# Design review: a nanobody against D-aminoacyl-tRNA deacylase 2

The target is D-aminoacyl-tRNA deacylase 2.

Target sequence: MAEGSRIPQARALLQQCLHARLQIRPADGDVAAQWVEVQRGLVIYVCFFKGADKELLPKMVNTLLNVKLSETENGKHVSILDLPGNILIIPQATLGGRLKGRNMQYHSNSGKEEGFELYSQFVTLCEKEVAANSKCAEARVVVEHGTYGNRQVLKLDTNGPFTHLIEF

Starting nanobody, numbered sequentially rather than by an antibody scheme: QVQLVESGGGLVQPRGSLRLSCAASGFTISEAVVSWYRQAPGKEREMVSTIFIRSGSTNYSDSVKGRFTISRDNAKNTVYLHMNSLKPEDTAVYYCNAMTPDINPWGQGTQVTVSS

Predicted complex (target, then binder):
């Protein structure tokens, strides 16, 4: 059975990191660039497709925050919430690309405004779940996120990114 | 066999209260997201309330916020919907849904009728 034969509602790519910095607003004249920063944790790149429904968001959040992908010092895999670790969420419309000839096409991606609304709610829900987690609160886990409408420079340090793709 | 069974529906007067139960069997809800939905005749199904079982975080639609409360009892593998200040427009079949990484079962529904 080919999962890729259907158009999903959303696509997420997960990477482990030791440290990451993301420029969320470039420098503009006398205004310095704005950066966000996370330490050890999980980077989540997310793309929404046409037809994605906000009712999907709880499933996405529950799945992505609870999948056992982060390795402890004992070699066990736990969720990012149980590690606990920081979370960097990055809107990445290019995850929706399909190659045609030498050009990537993004015809299945959600509209800009619809995708922005879904992304914003996804981020809010992740923040709420992290805030409600006692391990994360005790460890002062940070949730940071990227923004739409500008170039987002990413500096990512890993000891193996362990990249996973999850579709919804 | 994986199953969700709703119960607690019935006929109730306006401004009355009712408690619905969603009992799970064949799987544990301990790390699920459980939602109540409702569907009135001739209308689309709509989400009413959601709870992230592990964290206890809850969310409500605007139409029920302040009147309905979703809660969990992990020991009984059950989620509840406490409905207060009921209105005729709350009349619907109420369904529960659990979302886990592996399965997303639905219950059969329980009828709630608020007399007009």
């Amino acid at each position: 059975m080919a999962e890729g034969s259907r158009i999903p509602q959303a696509r997420a790519l997960l990477q482990q990191c030791l440290h990451a910095r993301l420029q969320i607003r470039p420098a503009d004249g006398d205004v310095a660039a704005q950066w966000v920063e996370v330490q050890r944790g999980l980077v989540i790149y997310v793309c929404f497709f046409k037809g994605a429904d906000k009712e999907l968001l709880p499933k996405m959040v529950n799945t992505l925050l609870n999948v056992k992908l982060s390795e402890t010092e004992n070699g066990k895999h736990v969720s990012i919430l149980d590690l606990p670790g920081n979370i960097l969420i990055i809107p990445q419309a290019t995850l929706g690309g399909r190659l045609k000839g030498r050009n990537m096409q993004y015809h299945s991606n959600s509209g800009k405004e619809e995708g922005f609304e879904l992304y914003s709610q996804f981020v809010t829900l992740c923040e709420k779940e992290v805030a409600a987690n006692s391990k994360c609160a005790e460890a002062r886990v940070v949730v940071e996120h990227g923004t739409y409408g500008n170039r987002q420079v990413l500096k990512l340090d890993t000891n193996g990114p362990f990249t996973h793709l999850i579709e919804f | 066999q994986v199953q969700l069974v709703e119960s607690g529906g019935g006929l109730v007067q306006p401004r009355g209260s009712l408690r619905l139960s969603c009992a799970a069997s064949g799987f544990t809800i301990s790390e699920a997201v459980v939602s109540w939905y409702r569907q009135a005749p001739g209308k689309e199904r709509e989400m009413v309330s959601t709870i992230f079982i592990r964290s206890g975080s809850t969310n409500y639609s605007d139409s029920v916020k302040g009147r309905f409360t979703i809660s969990r009892d992990n020991a009984k593998n059950t989620v509840y919907l406490h409905m207060n200040s009921l209105k005729p427009e709350d009349t619907a079949v109420y369904y529960c849904n659990a979302m886990t990484p592996d399965i997303n079962p639905w219950g059969q529904g329980t009828q709630v009728t608020v007399s007009s």

All structures and binding effects described here are computed predictions, not laboratory measurements.

## Step 1: Thr58→Glu + Met99→Trp

The binder's Thr58, in CDR2, hydrogen-bonds through its backbone to target Lys128, and Met99, in CDR3, rests against target Lys59. Predicted affinity increases, and the variant becomes the current lead.

Glu58 keeps the backbone bond, while Trp99 covers Lys59 and also reaches target Thr63. The broad indole ring plausibly buries more helix surface, although the paired mutations cannot be credited separately.

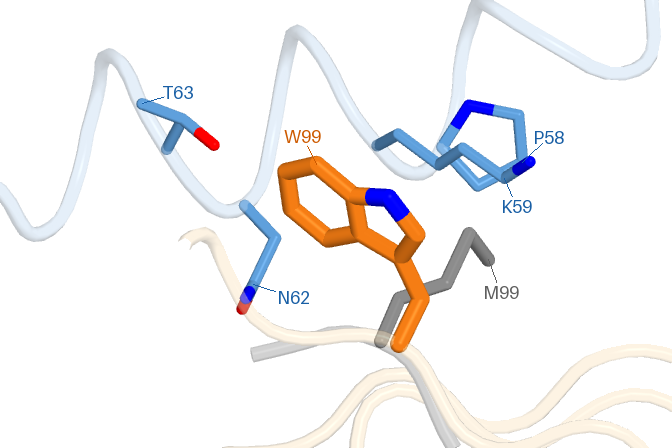
Met99→Trp near target Pro58, Lys59, Asn62 and Thr63, with the old side chain gray, the new one orange and target residues blue. In every panel, a dashed line is a polar contact in that particular model; the discussion ignores those that don't recur across predictions.

## Step 2: Ser57→Asp + Asn59→Ser

In CDR2, Ser57 hydrogen-bonds to target Glu129 and Asn59 to target Lys128. The variant underperforms the current lead in silico by a wide margin.

No reliable pose emerges. One possible cause is repulsion, since Asp57 would replace a hydrogen-bond donor with a negative charge beside Glu129.

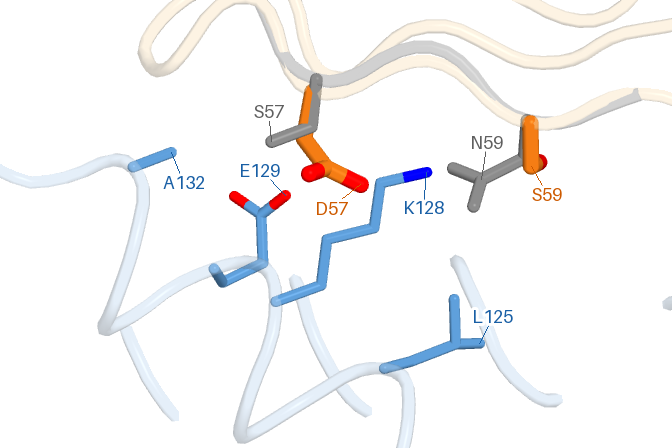
Ser57→Asp + Asn59→Ser overlaid on the lead's pose, near target Lys128 and Glu129.

## Step 3: Phe52→Asn + Asn104→Asp

Phe52, in CDR2, lies against target Pro58, Val61, Asn62 and Glu129, whereas Asn104, in CDR3, only grazes target Lys59. Predicted affinity decreases sharply.

The binder cannot be placed with confidence. A small polar amide probably substitutes poorly for a ring on this partly nonpolar patch, though Asp104 may contribute.

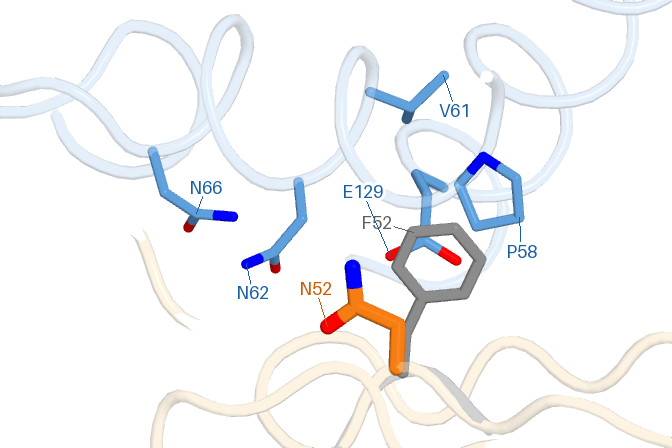
Phe52→Asn overlaid on the lead's pose, near target Pro58, Val61, Asn62 and Glu129.

## Step 4: Trp99→Tyr + Pro101→Ile

Trp99 contacts target Lys59 and Thr63, and its CDR3 neighbor Pro101 just brushes Thr63. This pair underperforms in silico.

Tyr99 retains only Lys59, while Ile101 takes over the packing on Thr63. Dividing that surface between two side chains appears less effective than spanning it with one indole.

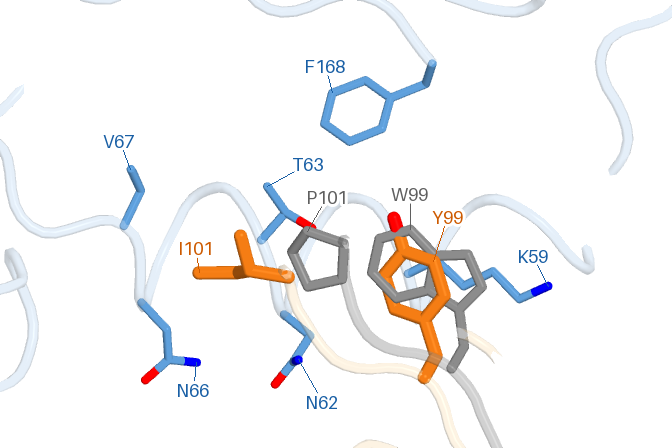
Trp99→Tyr + Pro101→Ile near target Lys59, Thr63 and Phe168.

## Step 5: Ser57→Thr + Trp99→Met

Ser57 bonds to target Glu129, and Trp99, here returned to its starting identity, covers target Lys59 and Thr63. A large decrease in predicted affinity follows.

The pose shifts, with Thr57 touching target Leu125 instead of bonding to Glu129, and Met99 meeting target Pro58, Lys59 and Asn62. Binder Glu31 loses its backbone bond to Asn62. Either the added methyl or the missing indole could unsettle the fit.

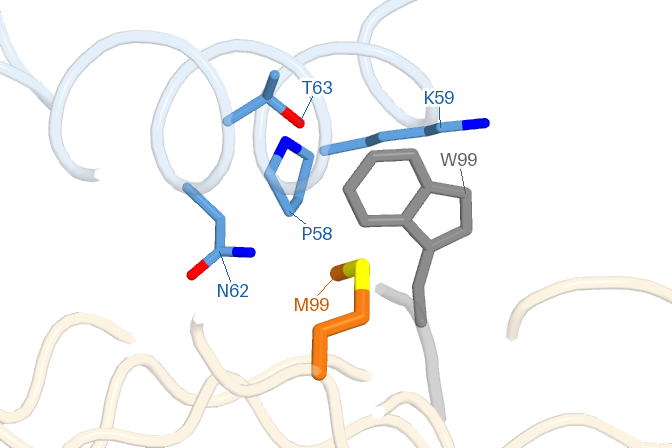
Trp99→Met near target Pro58, Lys59, Asn62 and Thr63.

## Step 6: Ser55→Arg + Asn59→Val

CDR2's Ser55 and Asn59 hydrogen-bond to target Glu129 and Lys128, respectively. In silico, the variant underperforms heavily.

It docks differently: Arg55 forms a salt bridge with target Glu117 and leans on Gln121, while Val59 meets target Lys54 and Pro58. Arginine may be too long for the serine's site, and a new salt bridge does not guarantee a better interface.

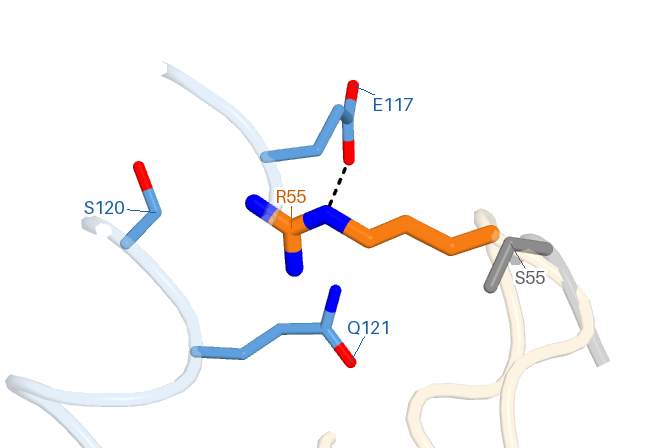
Ser55→Arg near target Glu117, Ser120 and Gln121, with the lead overlaid on the new pose.

## Step 7: Phe52→Gly + Ser57→Thr

Phe52 covers the patch around target Pro58, and Ser57 bonds to target Glu129. Predicted affinity decreases steeply.

There is no dependable pose to inspect. Glycine presumably leaves the patch uncovered and loosens the loop, and threonine may add a penalty of its own.

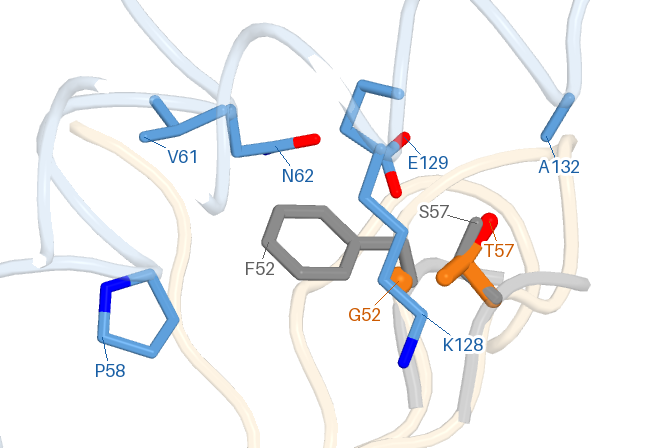
Phe52→Gly + Ser57→Thr overlaid on the lead's pose, near target Pro58, Val61, Asn62 and Glu129.

## Step 8: Val33→Thr + Arg54→Lys

Val33, in CDR1, sits against target Pro58 and Asn62. Arg54, in CDR2, hydrogen-bonds to target Asn66 and forms a salt bridge with Asp82. The variant greatly underperforms the current lead in silico.

Its placement is uncertain, although both mutations are conservative. Threonine may bring unwelcome polarity beside the proline, and lysine may be unable to serve two partners as arginine does.

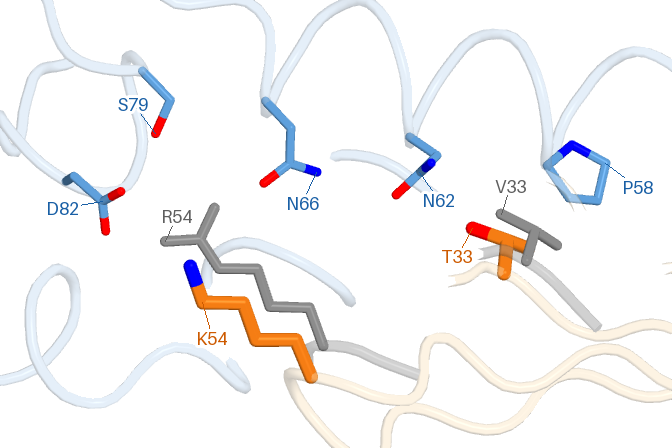
Val33→Thr + Arg54→Lys near target Pro58, Asn62, Asn66 and Asp82.

## Step 9: Ser57→Ile + Asn59→His

These mutations replace the binder side chains that hydrogen-bond to target Glu129 and Lys128. Predicted affinity decreases.

The binder adopts another pose, with Ile57 against target Ile24, His145 and Thr147, and His59 against target Phe116 and Tyr148. Isoleucine's side chain cannot bond to Glu129, which may encourage the move.

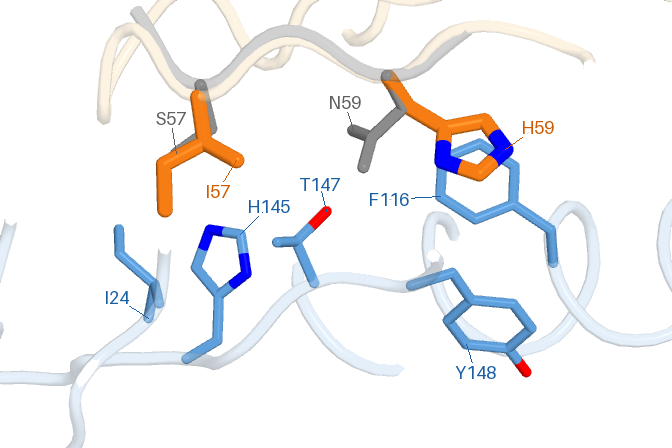
Ser57→Ile + Asn59→His near target Ile24, Phe116, His145, Thr147 and Tyr148, with the lead overlaid on the new pose.

## Step 10: Phe52→His + Ser57→Tyr

Phe52 and Ser57 both meet target Glu129, one by packing and the other by a hydrogen bond. Replacing them brings a large decrease in predicted affinity.

No convincing complex is modelled. Histidine is probably too polar for the surface Phe52 covers, and tyrosine may be too bulky to stand in for serine.

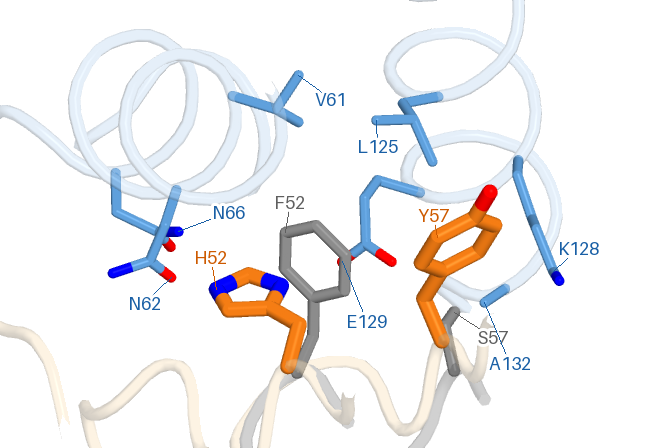
Phe52→His + Ser57→Tyr overlaid on the lead's pose, near target Val61, Asn62, Lys128 and Glu129.

## Step 11: Ser55→Pro + Asn59→Asp

Ser55 and Asn59 tie CDR2 to target Glu129 and Lys128. The variant underperforms markedly in silico.

Neither new residue holds a stable contact. The pose shifts, bringing binder Arg54 to target Ser79 and Leu81 and taking binder Val33 off target Pro58. Proline removes a hydroxyl and constrains the backbone, which could explain the slip.

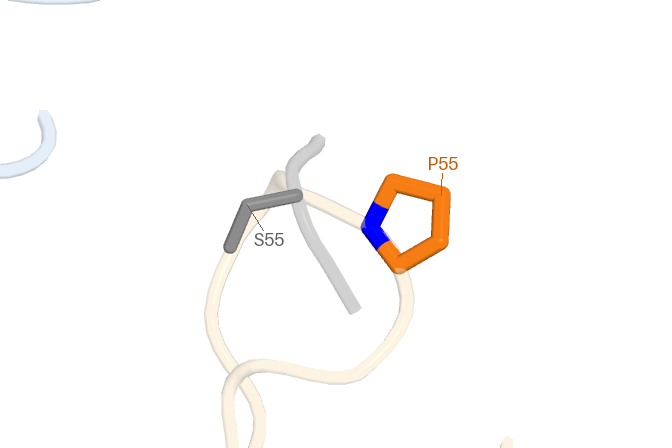
Ser55→Pro with the lead overlaid on the new pose and no target residue near enough to draw.

## Step 12: Ala32→Asp + Phe52→Tyr

Ala32, in CDR1, lightly touches target Asn62, part of the patch beneath Phe52. Predicted affinity decreases substantially.

The pose is too uncertain for contacts to explain the loss. Burying either the new charge or the tyrosine hydroxyl could be costly.

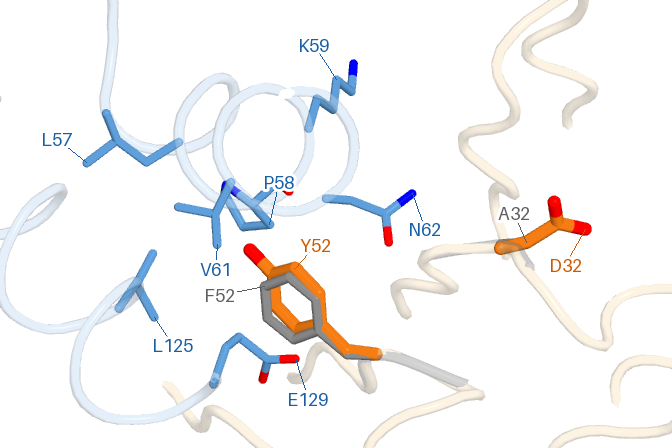
Ala32→Asp + Phe52→Tyr overlaid on the lead's pose, near target Pro58, Val61, Asn62 and Glu129.

## Step 13: Phe52→Leu + Asn59→Asp

Phe52 contacts target Pro58, Val61, Asn62 and Glu129, and Asn59 bonds to target Lys128. This variant outperforms the current lead in silico, and both mutations are carried forward.

Leu52 keeps all of the ring's partners except Val61, while Asp59 has no persistent contact. Elsewhere, framework Tyr37 gains a hydrogen bond to target Glu55, and Trp99 now lies against target Lys59 and Phe168. A smaller, still nonpolar residue at 52 may let the binder settle better. Asp59 also appears in step 11, so its partner mutation evidently matters, but its own contribution is unresolved.

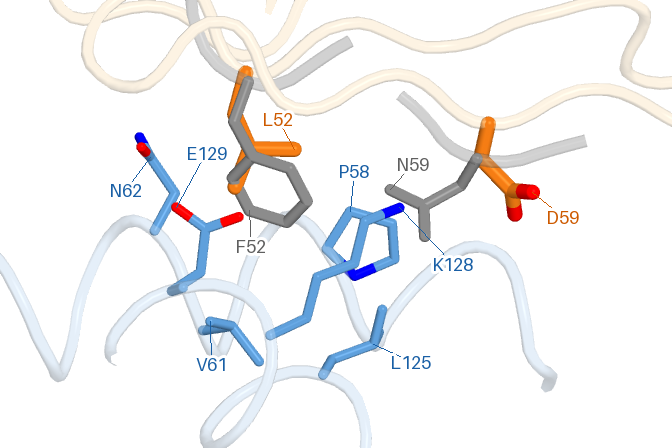
Phe52→Leu + Asn59→Asp near target Pro58, Val61, Asn62, Lys128 and Glu129.

## Step 14: Leu52→Ser + Trp99→Ile

Leu52 rests on target Pro58, Asn62 and Glu129, and Trp99 on target Lys59 and Phe168. Against the new lead, predicted affinity decreases sharply.

No trustworthy pose results. Shrinking both side chains likely strips away much of the nonpolar contact.

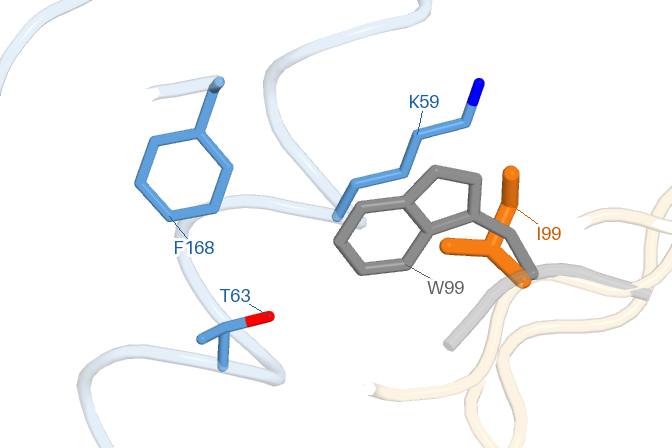
Trp99→Ile overlaid on the lead's pose, near target Lys59, Thr63 and Phe168.

## Step 15: Val33→Ile + Arg54→Lys

Val33 touches target Pro58 and Asn62, while Arg54 engages target Asn66 and Asp82. The pair underperforms in silico.

Ile33 adds contact with target Lys59, and Lys54 keeps the Asn66 bond but lacks the salt bridge. Binder Leu52 also leaves Pro58 and Asn62, and Trp99 leaves target Phe168. The larger isoleucine may prop the surfaces apart, compounding the lost charge pair.

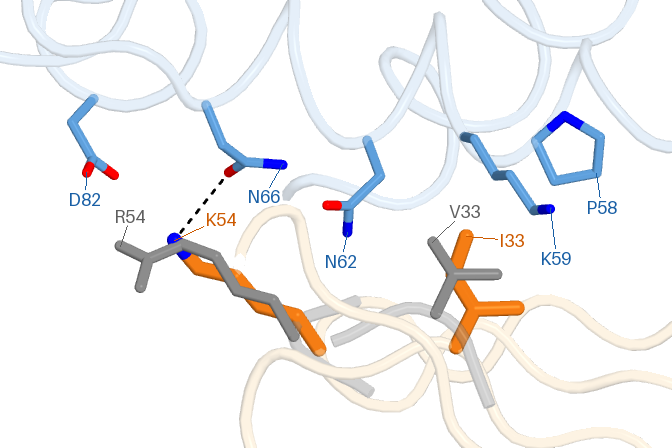
Val33→Ile + Arg54→Lys near target Pro58, Lys59, Asn62, Asn66 and Asp82.

## Thr58→Glu + Met99→Trp + Phe52→Leu + Asn59→Asp

The best design overall combines steps 1 and 13. It far outperforms the starting nanobody in silico, and its interface is predicted with confidence.

Final sequence: QVQLVESGGGLVQPRGSLRLSCAASGFTISEAVVSWYRQAPGKEREMVSTILIRSGSEDYSDSVKGRFTISRDNAKNTVYLHMNSLKPEDTAVYYCNAWTPDINPWGQGTQVTVSS

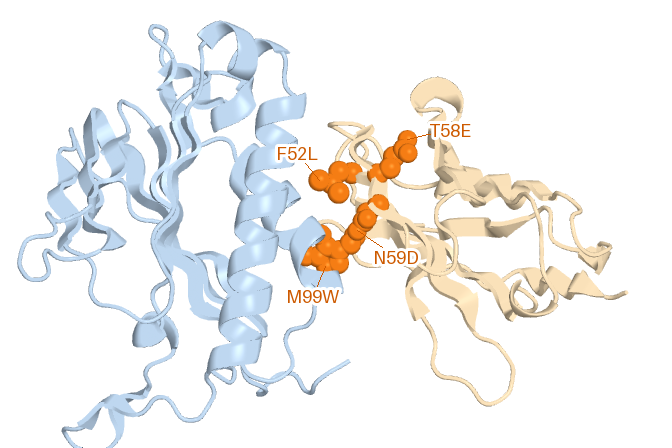
The final complex, with the target pale blue, the binder pale orange and side chains that differ from the start as orange spheres.

## What this target wants from a binder

The predictions favor a nonpolar center against the target helix bearing Pro58, Lys59 and Asn62. In the binder, that means compact valine at 33, leucine or phenylalanine at 52, and a broad tryptophan at 99 that can reach target Phe168.

Around this center, they favor Arg54 bridging target Asn66 and Asp82, small serines at 55 and 57 bonding to target Glu129, and Tyr37 bonding to target Glu55. Binder positions 31 and 58 contribute through the backbone, while the hydrogen bond from position 59 appears dispensable.

Because mutations come in pairs, individual preferences remain inferences. With that caveat, the predictions argue against polar or tiny residues at 52, smaller side chains at 99, lysine at 54 alongside a change at 33, and charged, branched, bulky or rigid replacements for either serine.